Client: My target is the bacterial divalent ion tolerance protein CutA1: MSMAFVYITTRDREEAARIARVLLQERLVACVNVLGEVDSYFSWQGQVQNEGEVVCFAKTRETLVPEVTETVQNIHSYSCPCVVALPIAGGNPEFLAWIEDSTRNPGPSQEPKEYL

My starting nanobody is: EVQLVESGGGVVQPGGSLRLSCAASGFTISDNALYWYRQAAGIERELIASIDSSGHTYYVKSVKGRFTISRDNSENTMYLQMNSLRAEDTGLYYCAKDKFDYGDGTTYSGDFEDYWGQGTLVTVSS

Predicted starting complex, target first:
Amino acid sequence: MSMAFVYITTRDREEAARIARVLLQERLVACVNVLGEVDSYFSWQGQVQNEGEVVCFAKTRETLVPEVTETVQNIHSYSCPCVVALPIAGGNPEFLAWIEDSTRNPGPSQEPKEYL
Amino acid sequence: EVQLVESGGGVVQPGGSLRLSCAASGFTISDNALYWYRQAAGIERELIASIDSSGHTYYVKSVKGRFTISRDNSENTMYLQMNSLRAEDTGLYYCAKDKFDYGDGTTYSGDFEDYWGQGTLVTVSS
Repeated sequence: MSMAFVYITTRDREEAARIARVLLQERLVACVNVLGEVDSYFSWQGQVQNEGEVVCFAKTRETLVPEVTETVQNIHSYSCPCVVALPIAGGNPEFLAWIEDSTRNPGPSQEPKEYL
Repeated sequence: EVQLVESGGGVVQPGGSLRLSCAASGFTISDNALYWYRQAAGIERELIASIDSSGHTYYVKSVKGRFTISRDNSENTMYLQMNSLRAEDTGLYYCAKDKFDYGDGTTYSGDFEDYWGQGTLVTVSS
């Protein structure tokens, strides 16, 4: 079973906590690390912006990444949130097994829960 | 001491309304994210709504459009207005606040460390 980190940025720590609670409640991820605030620089409407954000990593099965992505998109305050996955090439087999045991199995396609 | 006390539960007919209260002490509600959970018999508690310190709200699909969170900062109290109640809304309703003081490096896994109230029972039946 292949595992993945999902890199997520949020507006603030409260949003990160809310997203973590939803993802864990749905058993879409095994855990979420909320790392802290970063300065983000990006172009918006032709202007370079600098804003604070919060960085999170979620750990899950690679096969659940689409459902994680959809769920985060539905509940995130941004219209185009950063939700991107990095495959885990390997590691501690007991930890990787724990990710599998802590997440739901990929099931038949179904619509994600709608969150507002 | 942080305390959360729910009230306002009761028996109501389908289609009816109730307003739940969550009286908080030991912290300022306007500085904190707060959560409403419910627990039906035989099911784990589920998050149904939240309000953050900026006043942004979140609702699960099953209650969106029917339930509204609000707060009265002068009374340090959060409310859940529940309209168009259905039989499946029956359960024990809790408010919650994160126990963690959010610092760098917080990890969320499994059960959350929260302050919880005792719950208030809502029964929707004819």

Consultant: Every structure and binding outcome here comes from computation rather than measurement.

Client: Numbering each chain sequentially, is my colleague right that the binder mutations D98Y and T107L weaken binding?

Consultant: Yes, predicted binding falls sharply. In the parent, these CDR3 residues make polar contacts: D98 forms a salt bridge with target R21, and T107 hydrogen-bonds to target N33. The mutations remove that charge and that hydroxyl, but the variant cannot be placed reliably, and either could be responsible.

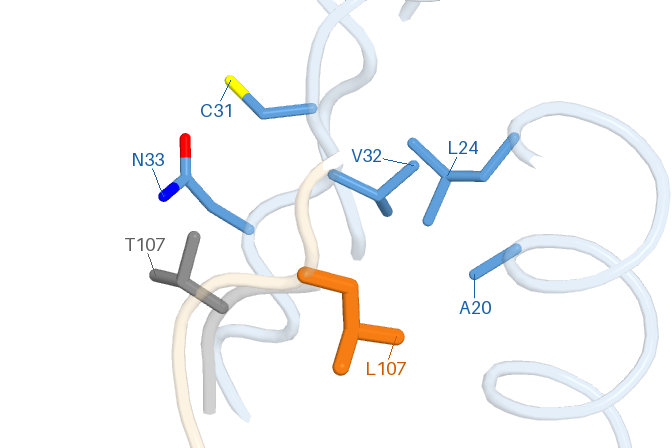
Binder mutation T107L is shown near target C31, V32 and N33, with the old side chain gray, the new one orange and target residues blue. The close-ups each come from a single predicted structure, whose polar contacts are dashed; the text goes by what most predictions agree on, which may be fewer bonds.

Client: Where does the variant with G105S and S109T stand relative to the parent?

Consultant: Ahead in predicted binding, so it becomes the parent. In CDR3, S105 trades glycine's backbone hydrogen bond with target V34 for packing against L35. T109 only grazes the target, whereas serine rests against its C31 and W98. Elsewhere, binder D52 gains a salt bridge to target R11, and two framework contacts disappear. Neither mutation can take sole credit.

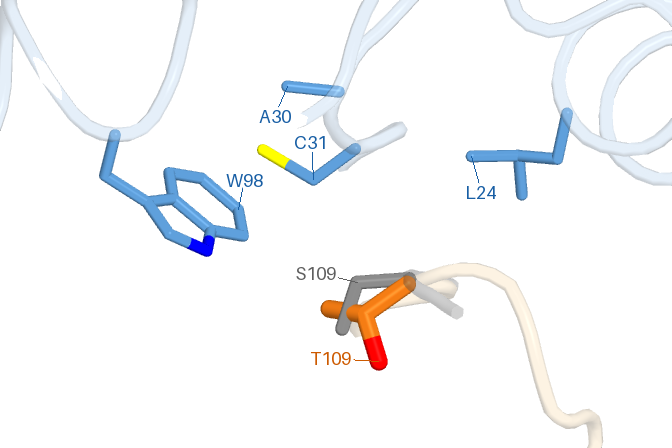
Binder mutation S109T is shown with target L24, A30, C31 and W98.

Client: So if I introduce S50K and S53Y, does binding go down?

Consultant: Yes, it is predicted to drop steeply, with no dependable pose. In the parent's CDR2, S50 brushes target R18 and S53 hydrogen-bonds to target E14. Lysine may be repelled by the arginine, and tyrosine may be too bulky to replace serine.

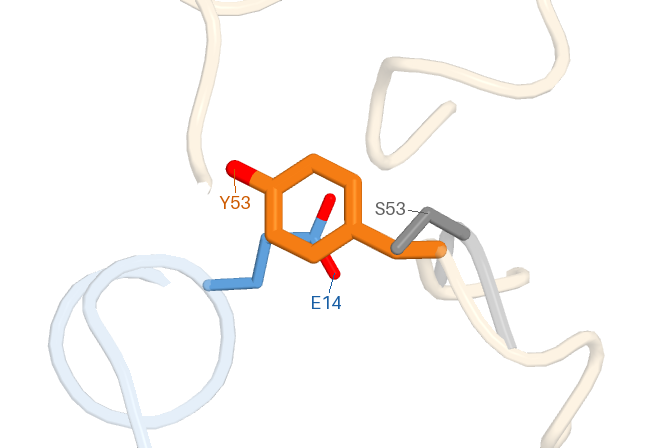
Binder mutation S53Y is overlaid on the parent's pose beside target E14.

Client: Gain, loss or no change from T106S with Y108G?

Consultant: A large predicted loss. In the parent, T106 and Y108 pair backbone to backbone with target V34 and V32, while the tyrosine ring lies against target A17, A20 and V34. The variant has no reliable placement, plausibly because glycine removes the ring and loosens this stretch of CDR3.

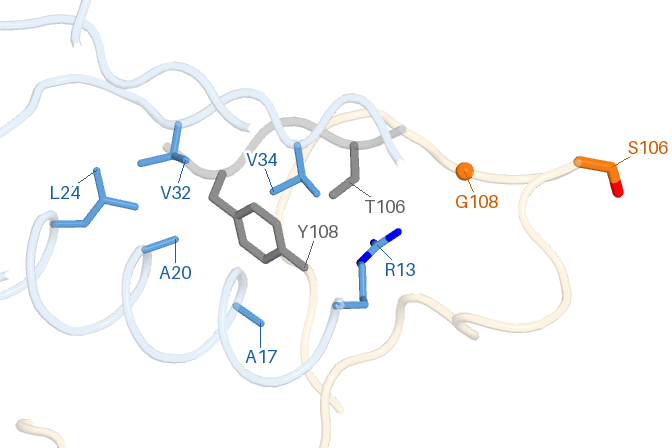
Binder mutations Y108G and T106S are overlaid on the parent's pose near target A17, A20, V32 and V34.

Client: My colleague expects D52K with Y108L to bind more poorly than the parent. Is that true?

Consultant: Yes, far more poorly in the prediction, and the pose is uncertain. Binder D52 sits close to target E14, so lysine might seem attractive, but it gives up the charge that pairs with target R11. Leucine may also fill the tyrosine's place poorly.

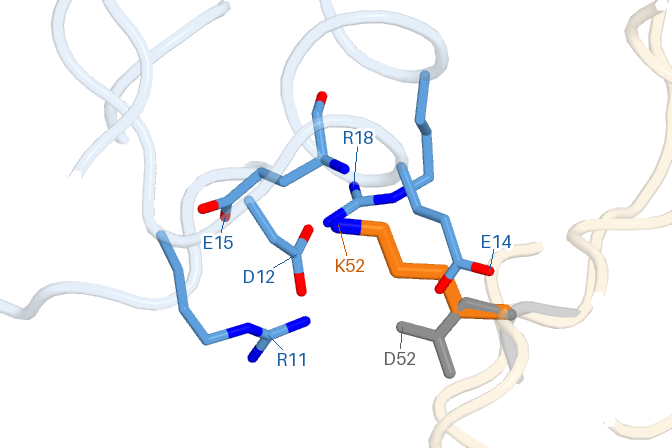
Binder mutation D52K is superimposed on the parent's pose near target R11, E14 and R18.

Client: Where does N32H with D52K stand against the parent?

Consultant: Far behind in modelled binding, again without a trustworthy pose. Binder N32, in CDR1, only skims target E14. Two losses sharing D52K cast suspicion on the charge reversal, although neither isolates it.

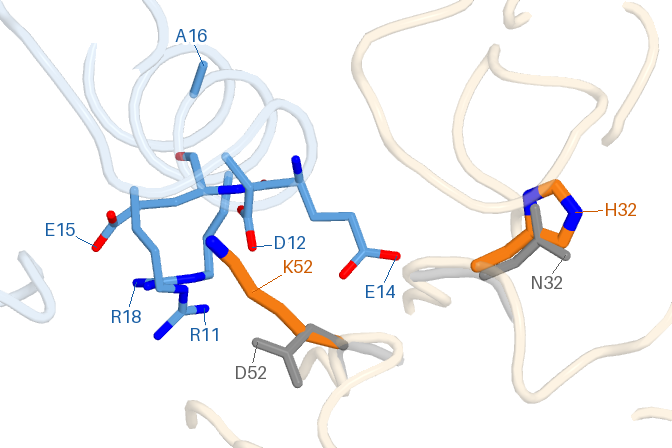
Binder mutations D52K and N32H are overlaid on the parent's pose near target R11, E14 and R18.

Client: If I introduce A33N and F112I, does binding go down?

Consultant: Yes, predicted binding drops a long way. In CDR1, A33 hydrogen-bonds through its backbone to target E14; asparagine bonds to that residue's backbone instead. In CDR3, F112 covers target R21 and L24, while isoleucine reaches only R21. New hydrogen bonds elsewhere apparently cannot make up for these changes.

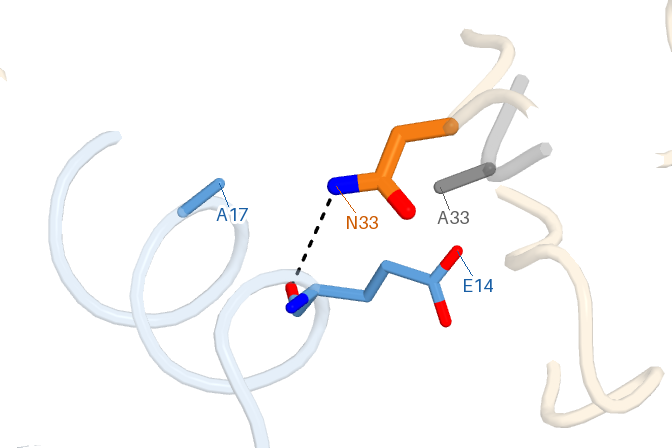
Binder mutation A33N is shown with target E14 and A17.

Client: Gain, loss or no change from S53R with S105G?

Consultant: A large computed loss. Binder R53 forms a salt bridge with target E14, but the hydrogen bonds to E14 from binder S53 and A33 vanish. Restoring G105 swaps packing on target L35 for the backbone bond to V34. E14 may prefer close hydrogen bonds to a long, charged partner.

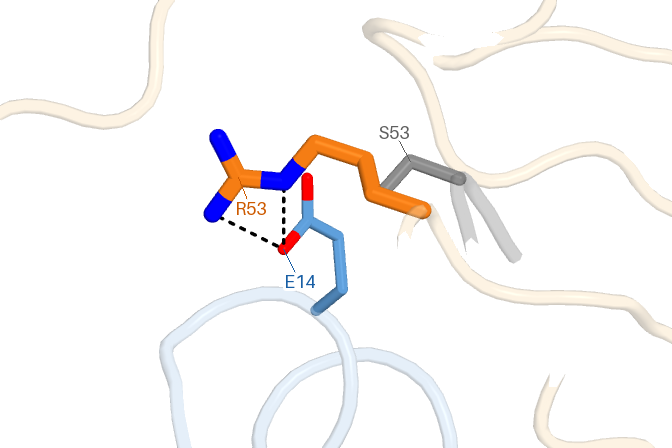
Binder mutation S53R is shown beside target E14.

Client: And where does S53R with G103A stand?

Consultant: Behind the parent in predicted binding. Arginine now pairs with both D12 and E14 on the target, again at the cost of serine's hydrogen bonds. In CDR3, A103 loses glycine's faint contact with target R13. This also fits a preference for serine at binder position 53.

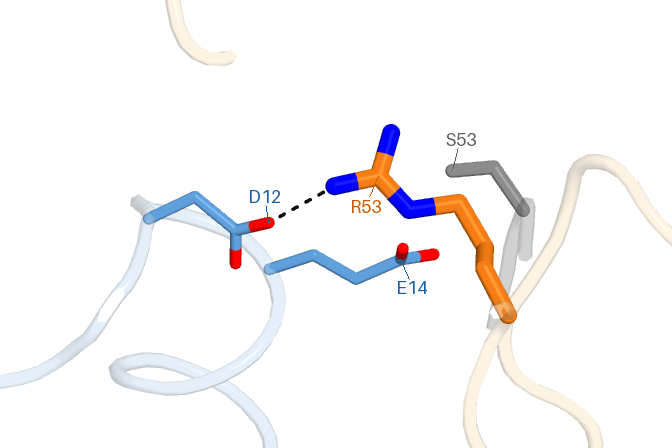
Binder mutation S53R is shown with target D12 and E14.

Client: Is my colleague right to think that A33T with T106V weakens binding?

Consultant: Yes, it is predicted to be weaker. Both positions keep their backbone bonds, while binder T33 adds a hydrogen bond to target E14 in place of alanine's packing, and binder V106 adds packing against target V34. The contacts do not readily explain the loss.

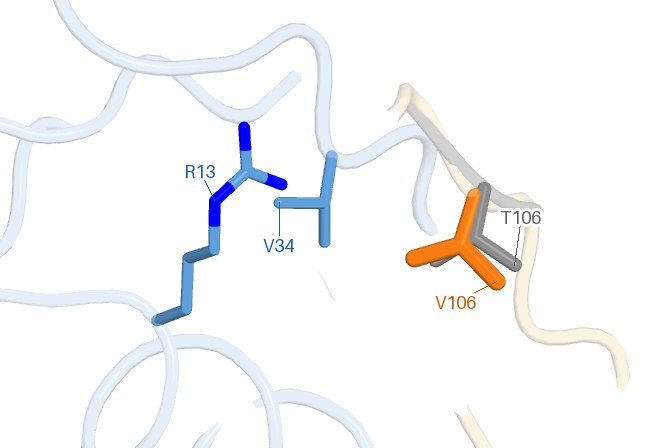
Binder mutation T106V is shown with target R13 and V34.

Client: Where does H56Y with F100V stand relative to the parent?

Consultant: Ahead in predicted binding, and it becomes the parent. In CDR2, H56 has no consistent target contact, whereas tyrosine lies against target R18 and hydrogen-bonds to the backbone of target I75. Binder position 100, in CDR3, makes no stable contact with either side chain. The tyrosine offers a visible explanation, but F100V could contribute through loop shape.

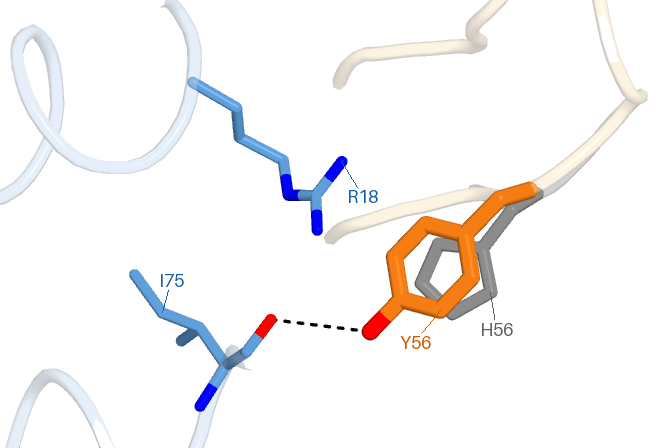
Binder mutation H56Y is shown with target R18 and I75.

Client: So if I introduce D52E and D104E, does binding go down?

Consultant: No, it is predicted to go up, making this the next parent. Binder D52 by now pairs with target R18; the longer glutamate keeps that salt bridge and also packs against the arginine. In CDR3, E104 loses aspartate's backbone hydrogen bond to target R13, while binder T106 gains packing on target V34. The extra reach at 52 may help, though the two mutations are not separated.

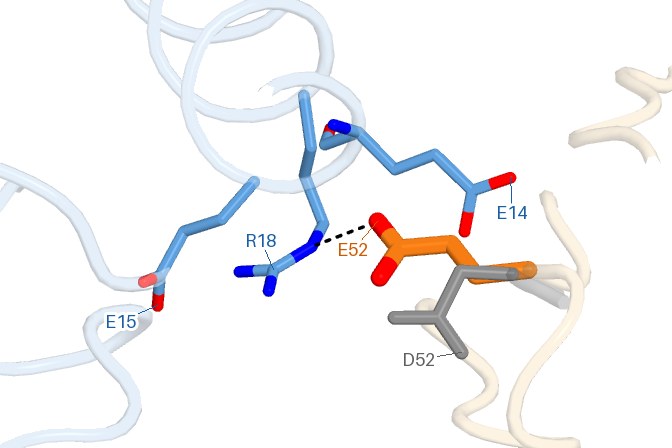
Binder mutation D52E is shown with target E14, E15 and R18.

Client: Gain, loss or no change from E52Q with T109Q?

Consultant: A predicted loss. Binder Q52 removes the like-charge pairing with target E14, but reduces the salt bridge with R18 to a hydrogen bond. Binder Q109 packs more fully against target C31 and W98 than threonine does. As with D52K, the result suggests that an acid at 52 is worth keeping.

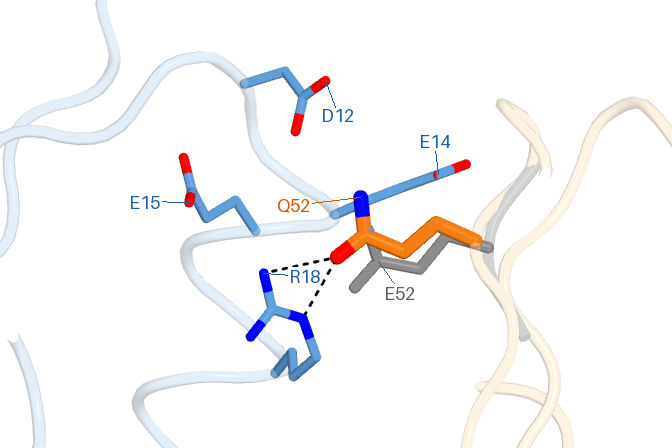
Binder mutation E52Q is shown with target D12, E14, E15 and R18.

Client: My colleague thinks A33R with D114E binds more poorly than the parent. Is that so?

Consultant: Yes, by a wide predicted margin. At binder position 114, in CDR3, glutamate preserves the salt bridge to target R21. R33, however, loses alanine's backbone bond and packing with target E14, and binder Y102 and S105 lose their packing too. Arginine may be too large for this spot.

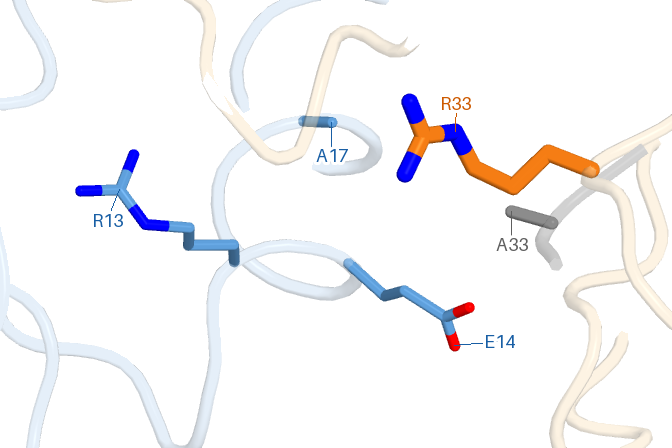
Binder mutation A33R is shown with target R13, E14 and A17.

Client: Where does E104W with D114W stand against the parent?

Consultant: Far behind in computed binding. Binder W104 gains a backbone hydrogen bond to target R13, which glutamate only brushes. W114 rests against target R21 without the salt bridge, and binder Y37 loses its hydrogen bond to that arginine. Binder T106 also loses packing on target V34. Disrupting the polar network around R21 is a plausible cause.

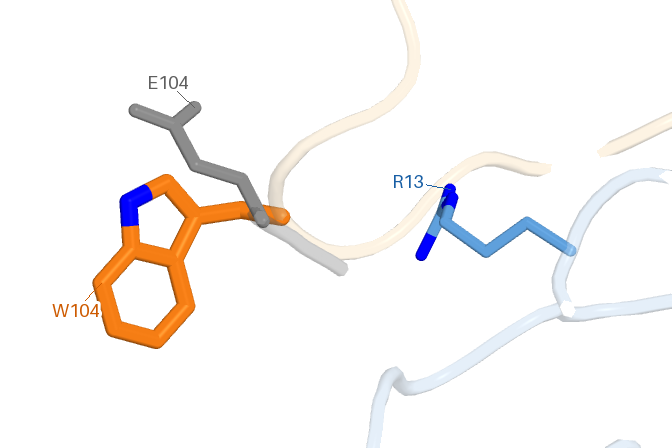
Binder mutation E104W is shown beside target R13.

Client: Which design is best overall?

Consultant: The one carrying G105S, S109T, H56Y, F100V, D52E and D104E. It has a confidently modelled interface and is predicted to bind far better than the start: EVQLVESGGGVVQPGGSLRLSCAASGFTISDNALYWYRQAAGIERELIASIESSGYTYYVKSVKGRFTISRDNSENTMYLQMNSLRAEDTGLYYCAKDKVDYGESTTYTGDFEDYWGQGTLVTVSS

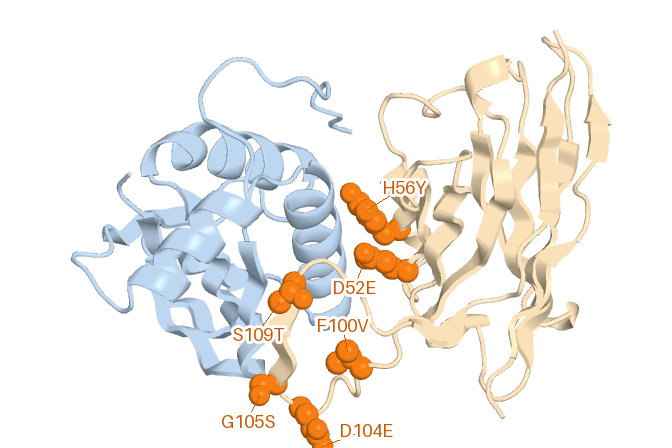
The final complex is shown with the target pale blue, the binder pale orange and side chains that differ from the start as orange spheres.

Client: What does this target want from a binder?

Consultant: The predictions favor acids and aromatic rings around two arginines on a target helix. Target R21 takes salt bridges from binder D98 and D114, hydrogen bonds from Y35 and Y37, and packing from F112. Target R18 takes binder E52, Y56 and Y58. Target E14 appears to suit small residues that hydrogen-bond at close range, namely binder A33 and S53.

Along the target strand from V32 to L35, they favor backbone pairing through binder T106 and Y108, with small hydroxyl-bearing side chains at 105 and 107. The ring of Y108 covers target A17, A20 and V34.

Because the mutations come in pairs, these preferences remain inferences. Still, the predictions argue against enlarging binder residues 33 or 53, removing the negative charge at 52, 98 or 114, or giving up the rings at 108 or 112.